Researcher: What surface does this minibinder cover on the ParB/Sulfiredoxin domain-containing protein from Fervidicoccus?

The target sequence is: MIPADKLINRTALAKREELLPHEKTDELTVEIVAKMMLKERVVRVPVLVEYKYGVILDGHHRVEALKRFGIELVPVYIVDYNPEDIAVFSRRKDLVVSKDEVIRRATAKDLFPHKSTRHVLRGGGIPCSIIYLEEHNEGKAPLPLVSFRKRAS

The starting binder is: NELEELKKLVKKLYEKSDDPEEKKQLKKILKIFDKGFDPKLVKKAFYLLTVYIDGSSDNVEEILKKQ

Predicted starting complex, target first:
């Protein structure tokens, strides 16, 4: 496993159990995402995560769909959550969001309602990648396996 | 049919949504499904669904261009 601070701005595979959500999911949305994945058998857009804690910034419903299939490894795009690389905005008129509040809610398990935040990468979005579920793409280099895990107790 | 079942779920999400931007994008996706289920249309609809219902990125055109 490679420490996440060595994989900033890289695509990798992460253990789903190491990822921390900051938003709740919507059941109907999870059902739709799950059906799409079952039909195509790929993850076309990596889940956006920050390197320090493995907080999911974008892709909560994709992660939940993978959980329902019993799939342990999640394709992730890893970023440094500083102001130069990424911005966060509220998707709700009465909700104020900040990067500190996203991290606090994720680590304290005090999740935002679904569709509360919007993250925008500098330079126009998450790099697209086609990643087959539970398989290496033939003719492509394997993705590194990342670790966010701090020692427990 | 799996794709008809998926279209019904997307229509249900459209009817439940109270977010005008989400409803706008879901309507666009439903119009694609109304045209049929050929592989090219399904691929386009699935990319838009991934970005709009699970992603917070507004970079749909960039994603479609790379795929």
């Amino acid at each position: 496993m490679i420490p996440a601070d060595k994989l900033i701005n890289r695509t990798a595979l992460a253990k789903r159990e190491e990822l921390l959500p900051h938003e709740k999911t919507d059941e109907l949305t999870v059902e739709i995402v799950a059906k799409m994945m079952l039909k195509e058998r790929v993850v076309r857009v990596p889940v956006l995560v920050e390197y320090k804690y493995g907080v999911i910034l974008d892709g909560h419903h994709r992660v939940e769909a993978l959980k329902r299939f019993g799939i342990e490894l999640v394709p992730v795009y890893i970023v440094d959550y500083n102001p130069e690389d990424i911005a966060v905005f509220s998707r709700r008129k009465d909700l104020v969001v900040s990067k500190d509040e996203v991290i606090r809610r994720a680590t304290a398990k005090d999740l935002f309602p679904h569709k509360s935040t919007r993250h925008v990468l500098r330079g126009g979005g998450i790099p697209c990648s086609i990643i087959y579920l539970e398989e290496h793409n033939e003719g492509k280099a394997p993705l590194p396996l990342v670790s966010f895990r701090k020692r427990a107790s | 049919n799996e794709l008809e079942e998926l279209k019904k779920l997307v229509k249900k999400l459209y009817e439940k949504s109270d977010d005008p931007e989400e409803k706008k994008q879901l309507k666009k996706i439903l119009k694609i499904f109304d045209k049929g289920f050929d592989p090219k249309l399904v691929k386009k609809a699935f990319y838009l669904l991934t970005v709009y219902i699970d992603g917070s990125s507004d970079n749909v055109e960039e994603i479609l261009k790379k795929q």

Modeller: It covers a target helix bearing Leu28, Ile32, Met36 and Lys39, the neighbouring His61 and Arg62, and a strand and loops including Val45, Lys115, Arg118 and Cys128. The binder's first and third helices supply most of the packing. All structures here are computed, and every verdict on binding comes from prediction rather than measurement.

Researcher: The starting binder is our working design. What do K12H and L13I do in its first helix?

Modeller: They bring a large predicted loss. Both positions still touch target Leu28, and position 13 still reaches Ile32, but binder Val10 leaves target Ile32 and binder Asp19 loses its salt bridge to target Arg91. The new shapes may seat the helix less well.

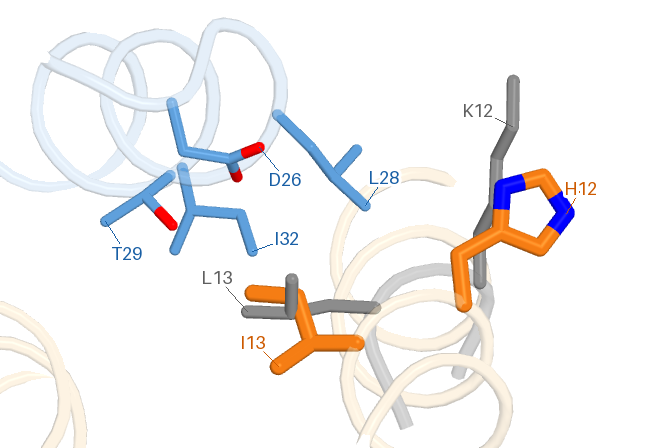
K12H and L13I near target Leu28 and Ile32, with old side chains gray, new ones orange and target residues blue. In every panel, a dashed line is a polar contact in that particular model; the text counts only contacts that most of the models share.

Researcher: What about D58L in the fourth helix, with Q67R at the tail?

Modeller: The prediction is essentially unchanged. Binder position 58 trades a salt bridge with target Arg118 for hydrophobic packing against Val45 and Ile126, perhaps an even exchange. The tail leaves target Cys128. Neither change is kept.

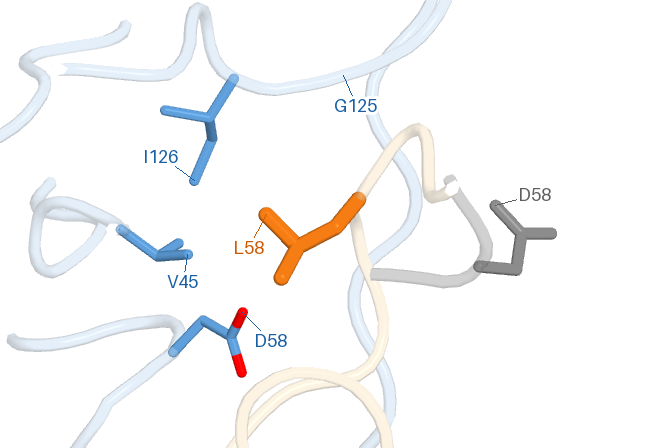
D58L near target Val45 and Ile126, with the old binder laid onto the new pose.

Researcher: And Y52F in the third helix, with S57T in the following loop?

Modeller: This candidate is predicted to be neutral and is set aside. Both positions previously lacked steady contacts. Now binder Phe52 grazes target Arg91 and Thr57 makes a backbone hydrogen bond to target Arg118, while binder Asp58 loses its bridge to that arginine.

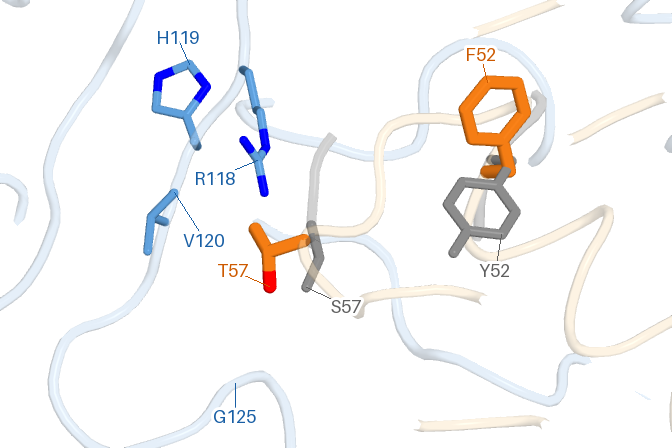
S57T and Y52F, with target Arg118 and His119.

Researcher: How do L30E in the second helix and F46I in the third fare?

Modeller: They are predicted to destabilize the complex greatly. Binder position 30 has no steady target contact either way. Ile46 meets target Met36, Lys39 and Glu40, as the ring did, but packing elsewhere against target Ile32 and Val45 is lost. Either the smaller side chain or a charge disturbing the binder's fold could be responsible.

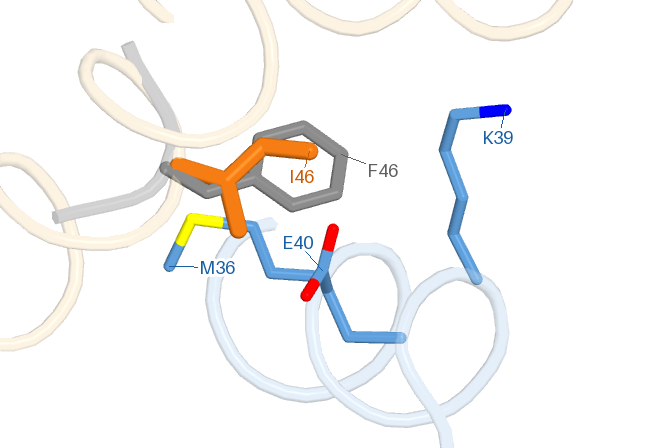
F46I against target Met36, Lys39 and Glu40.

Researcher: What happens with F46K and D54S, both in the third helix?

Modeller: The predicted loss is large. Of the ring's partners, Lys46 keeps only target Met36. Binder Asp54 hydrogen-bonds to the target backbone from His60 to Arg62 and pairs with Arg62's charge, whereas serine manages only a hydrogen bond to Arg62. Both changes plausibly contribute.

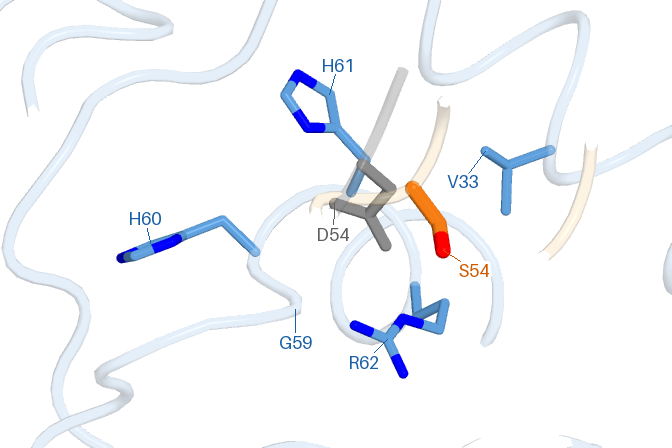
D54S beside target His60, His61 and Arg62.

Researcher: Suppose L3V, near the binder's start, accompanies Q67R?

Modeller: That gives a predicted loss. Leucine rests against target Lys39, which the shorter valine scarcely reaches. The tail again leaves target Cys128, and binder Asp58 stops packing against target Arg118, with no new contact to compensate.

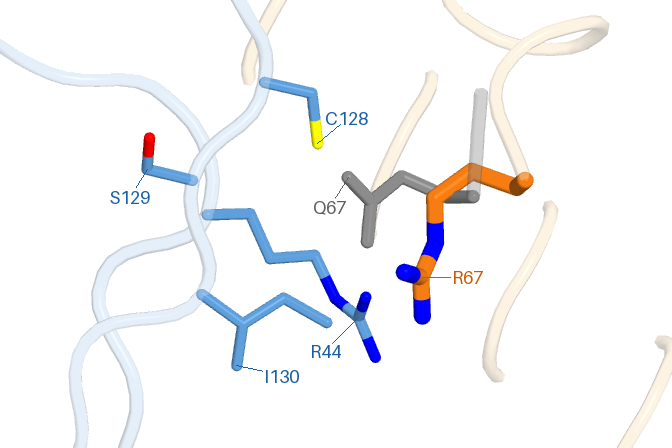
Q67R near target Arg44, Cys128 and Ile130.

Researcher: What of I53D in the third helix and K66N in the fourth?

Modeller: The pair is predicted to destabilize the complex. Binder Ile53 covers target Thr29, Ile32 and Val33; aspartate abandons that patch, and neighbouring Asp54 loses hydrogen bonds to the target backbone. Position 66 has no steady contact, so a charge at a largely nonpolar site is the likelier cause.

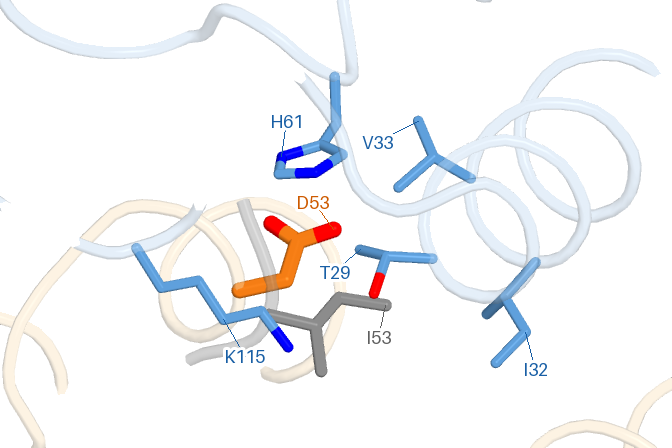
I53D near target Thr29, Ile32 and Val33.

Researcher: And L3F with I63A, in the fourth helix?

Modeller: A predicted loss follows. Phe3 keeps the contact with target Lys39, and Ala63 gains one with Cys128. However, binder Thr50 and Asp58 stop packing against target Val45 and Arg118 respectively, so the cost may be indirect.

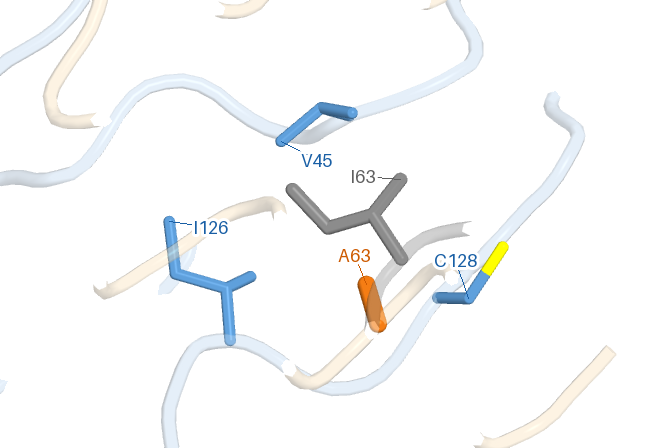
I63A near target Val45, Ile126 and Cys128.

Researcher: What do E22K in the second helix and K43V in the third do?

Modeller: They weaken predicted binding. Valine removes a positive charge beside target Arg44, but reversing binder Glu22's charge breaks its salt bridge to target Lys115. Binder Asp19 and Asp54 also lose contacts, and together these losses probably outweigh any relief from repulsion.

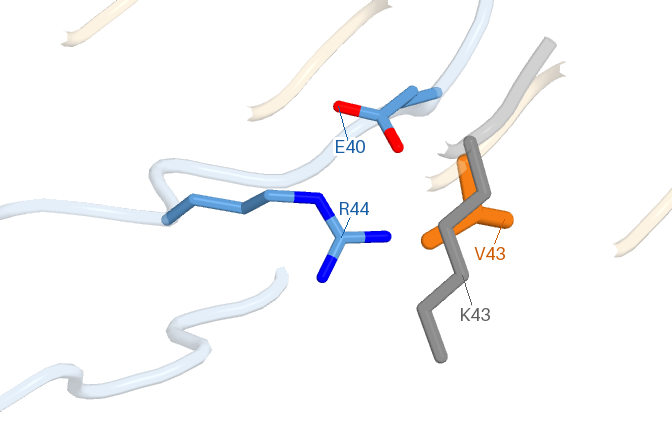
K43V beside target Glu40 and Arg44.

Researcher: How about E5S and L13K in the first helix?

Modeller: They give a predicted gain, and both enter the working design. Lys13 preserves leucine's packing against target Leu28 and Ile32, adding a salt bridge to Asp26 and a hydrogen bond to Thr29. Its hydrocarbon stem and charged tip seem suited to a greasy patch with a polar rim. Ser5 still touches target Lys35, without glutamate's salt bridge. Elsewhere, binder Asp19 switches from target Arg91 to Lys115, and binder Lys43 no longer sits close to target Arg44. Neither change can be credited alone.

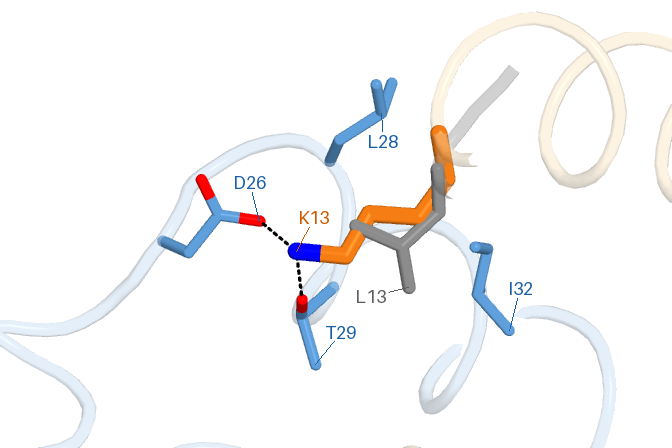
L13K among target Asp26, Leu28, Thr29 and Ile32.

Researcher: From there, what do I63F and Q67N do at the far end?

Modeller: Predicted binding holds about level, so neither is adopted. Phe63 retains target Cys128 but loses isoleucine's contact with Ile126, while Asn67 gives up only glancing contacts.

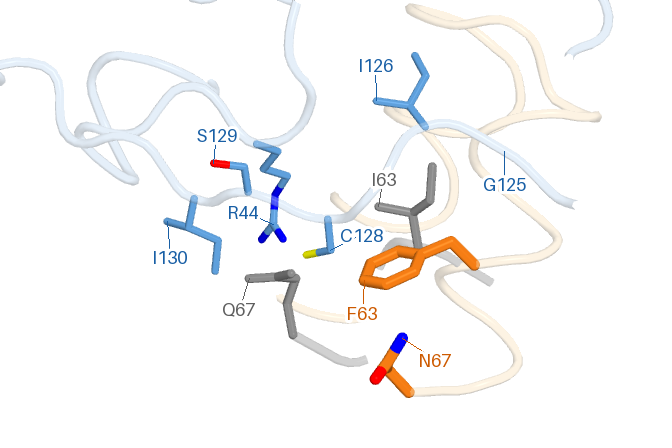
I63F and Q67N near target Arg44, Ile126 and Cys128.

Researcher: And K43R with D58E, each preserving its charge?

Modeller: The result is a predicted loss. Binder Glu58 maintains the bridge to target Arg118. Arg43, however, lies against target Arg44, where the working design's lysine makes no steady contact, which suggests repulsion.

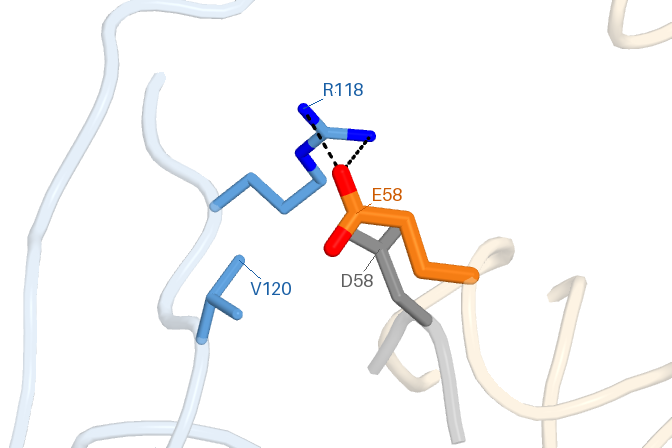
D58E near target Arg118 and Val120.

Researcher: What comes of L3H and F46L?

Modeller: They are predicted to destabilize the complex severely. His3 still lies against target Lys39 and adds a hydrogen bond. Leu46 keeps target Met36 and Lys39 but misses Glu40. These modest differences hardly explain so large a drop, though every candidate replacing Phe46 fares much worse, hinting that the ring matters.

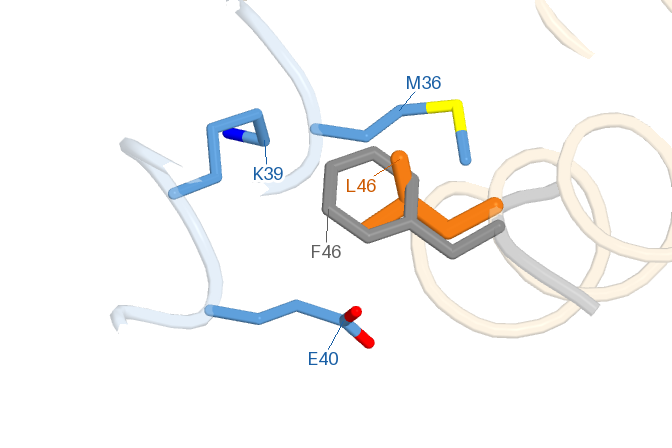
F46L beside target Met36, Lys39 and Glu40.

Researcher: What about N59G with I63F in the fourth helix?

Modeller: This pair is predicted to stabilize the complex and joins the working design. Position 59 gives up packing against target Gly125 and only brushes Leu121 and Ile126. Phe63 exchanges target Ile126 for Val45 while keeping Cys128, and binder Asp58 loses its bridge to target Arg118. Since I63F is neutral alongside Q67N, glycine may let the ring settle differently.

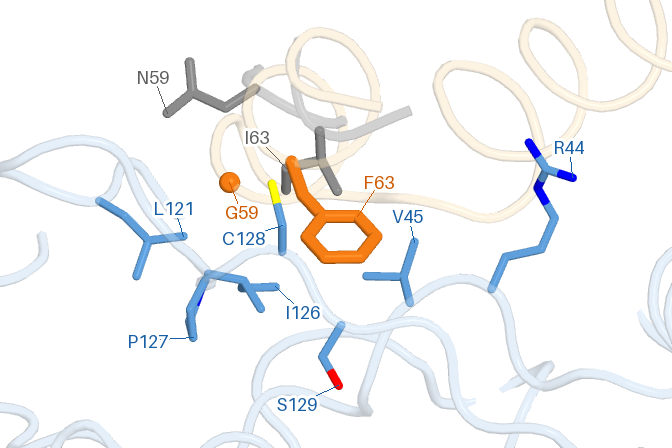
N59G and I63F near target Val45, Leu121, Ile126 and Cys128.

Researcher: And L6I in the first helix, together with F63I?

Modeller: That is a predicted loss, with a shifted pose. Position 6 keeps target Lys35 but moves from Ile32 to Met36, and Ile63 loses the ring's contacts with target Val45 and Cys128. Binder Lys43 also approaches target Arg44 again. Packing at either end could be at fault.

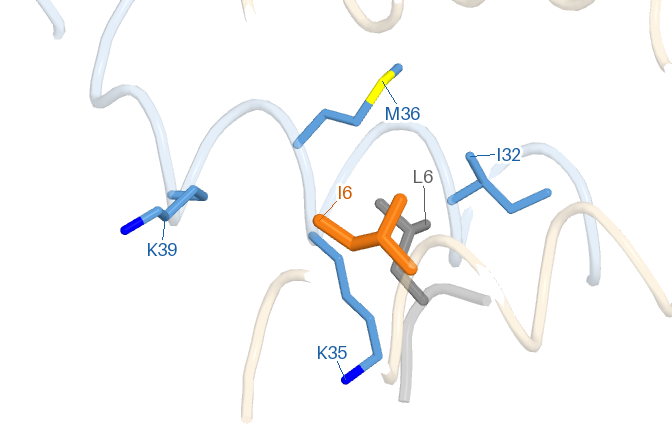
L6I near target Ile32, Lys35 and Met36.

Researcher: How does the first helix take L6M and L9R?

Modeller: With a large predicted loss. Both leucines cover target Ile32 and Lys35, and Leu9 also meets Glu31. The candidate cannot be placed reliably, so its contacts are unknown; disruption of that hydrophobic face is only an inference.

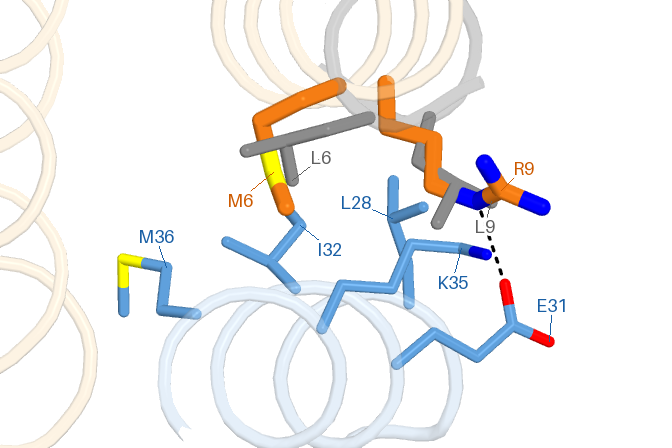
L6M and L9R, with target Glu31, Ile32 and Lys35.

Researcher: What about E22N with L64R in the fourth helix?

Modeller: Predicted binding falls sharply. Neutral Asn22 loses the salt bridge to target Lys115, and binder Asp19 loses its bridge there too. Arg64 gives up leucine's packing against target Val45. Charge pairing and hydrophobic cover disappear together, so their shares cannot be separated.

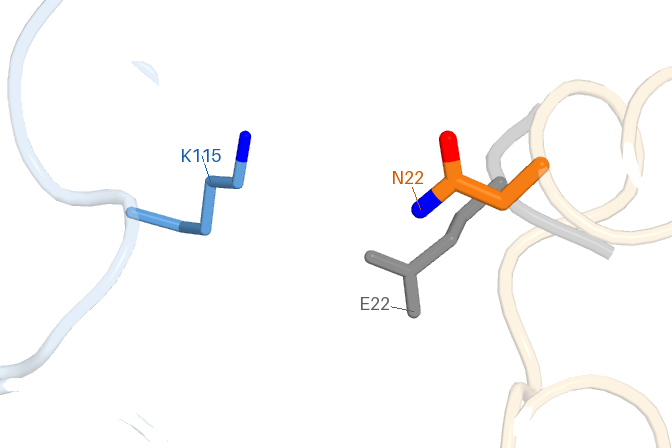
E22N near target Lys115.

Researcher: And E2M in the first helix, with S56D in the loop after the third?

Modeller: There is little predicted difference, and the working design stands. Met2 rests against target Leu38 and Lys39, where glutamate only skims Lys39. Asp56 keeps the backbone hydrogen bonds and gains a bridge to target Arg91, but sits near target Glu23 and Asp58. Repulsion may cancel the added contacts.

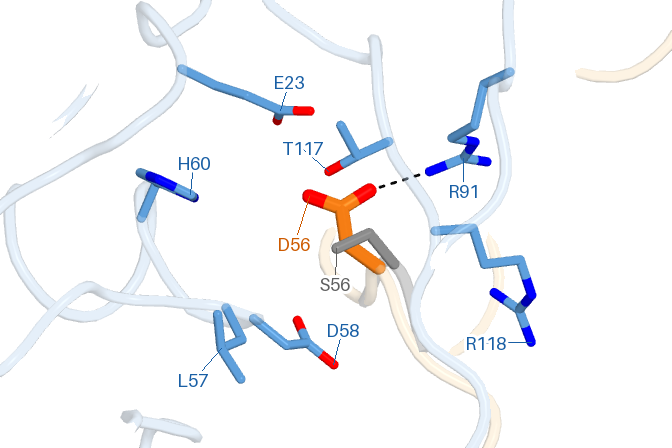
S56D among target Glu23, Asp58 and Arg91.

Researcher: What do Y47F in the third helix and V60E in the fourth do?

Modeller: They are predicted to destabilize the complex. Position 47 has no steady target contact with either ring. Glu60 loses valine's packing against target Val45, probably because a carboxylate suits that nonpolar spot poorly, and binder Ser56 loses its backbone hydrogen bond to target Asp58.

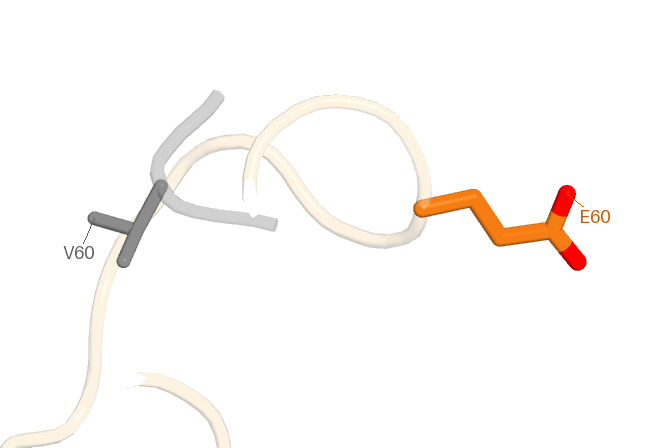
V60E, with the old binder laid onto the new pose.

Researcher: Which design comes out best overall?

Modeller: The one carrying E5S, L13K, N59G and I63F. It shows a large predicted gain over the start, with a confidently modelled interface.

Its sequence is: NELESLKKLVKKKYEKSDDPEEKKQLKKILKIFDKGFDPKLVKKAFYLLTVYIDGSSDGVEEFLKKQ

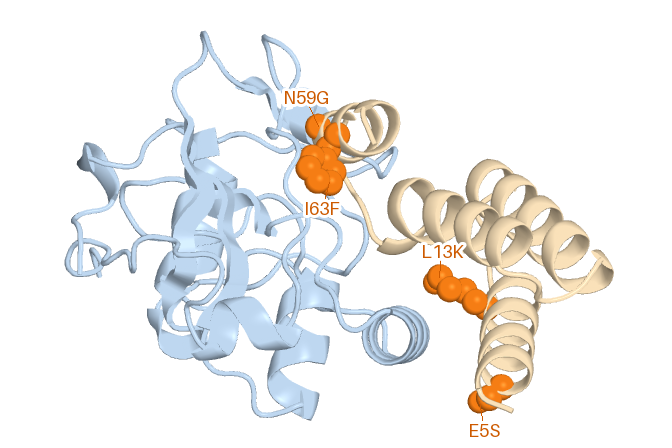
The final complex, with the target pale blue, the binder pale orange and side chains that differ from the start as orange spheres.

Researcher: So what does this target want from a binder?

Modeller: The changes come in pairs, so single-position preferences are inferences. The predictions favor hydrophobic cover along the target helix from Ile32 to Lys39: leucines at binder positions 3, 6 and 9, and phenylalanine at 46. Isoleucine is favored over aspartate at 53. A second nonpolar group, binder Val60, Phe63 and Leu64, gathers around target Val45, with glycine at binder position 59.

Around that packing, they favor complementary charges: binder Lys13 for target Asp26, binder Asp19 and Glu22 for target Lys115, and binder Asp54 for target Arg62. Binder positions 56 to 58 make backbone hydrogen bonds and tolerate some variety. The predictions argue against replacing the Phe46 ring, putting charges at binder positions 9, 53, 60 or 64, removing the acids at 22 or 54, and pressing a positive side chain against target Arg44.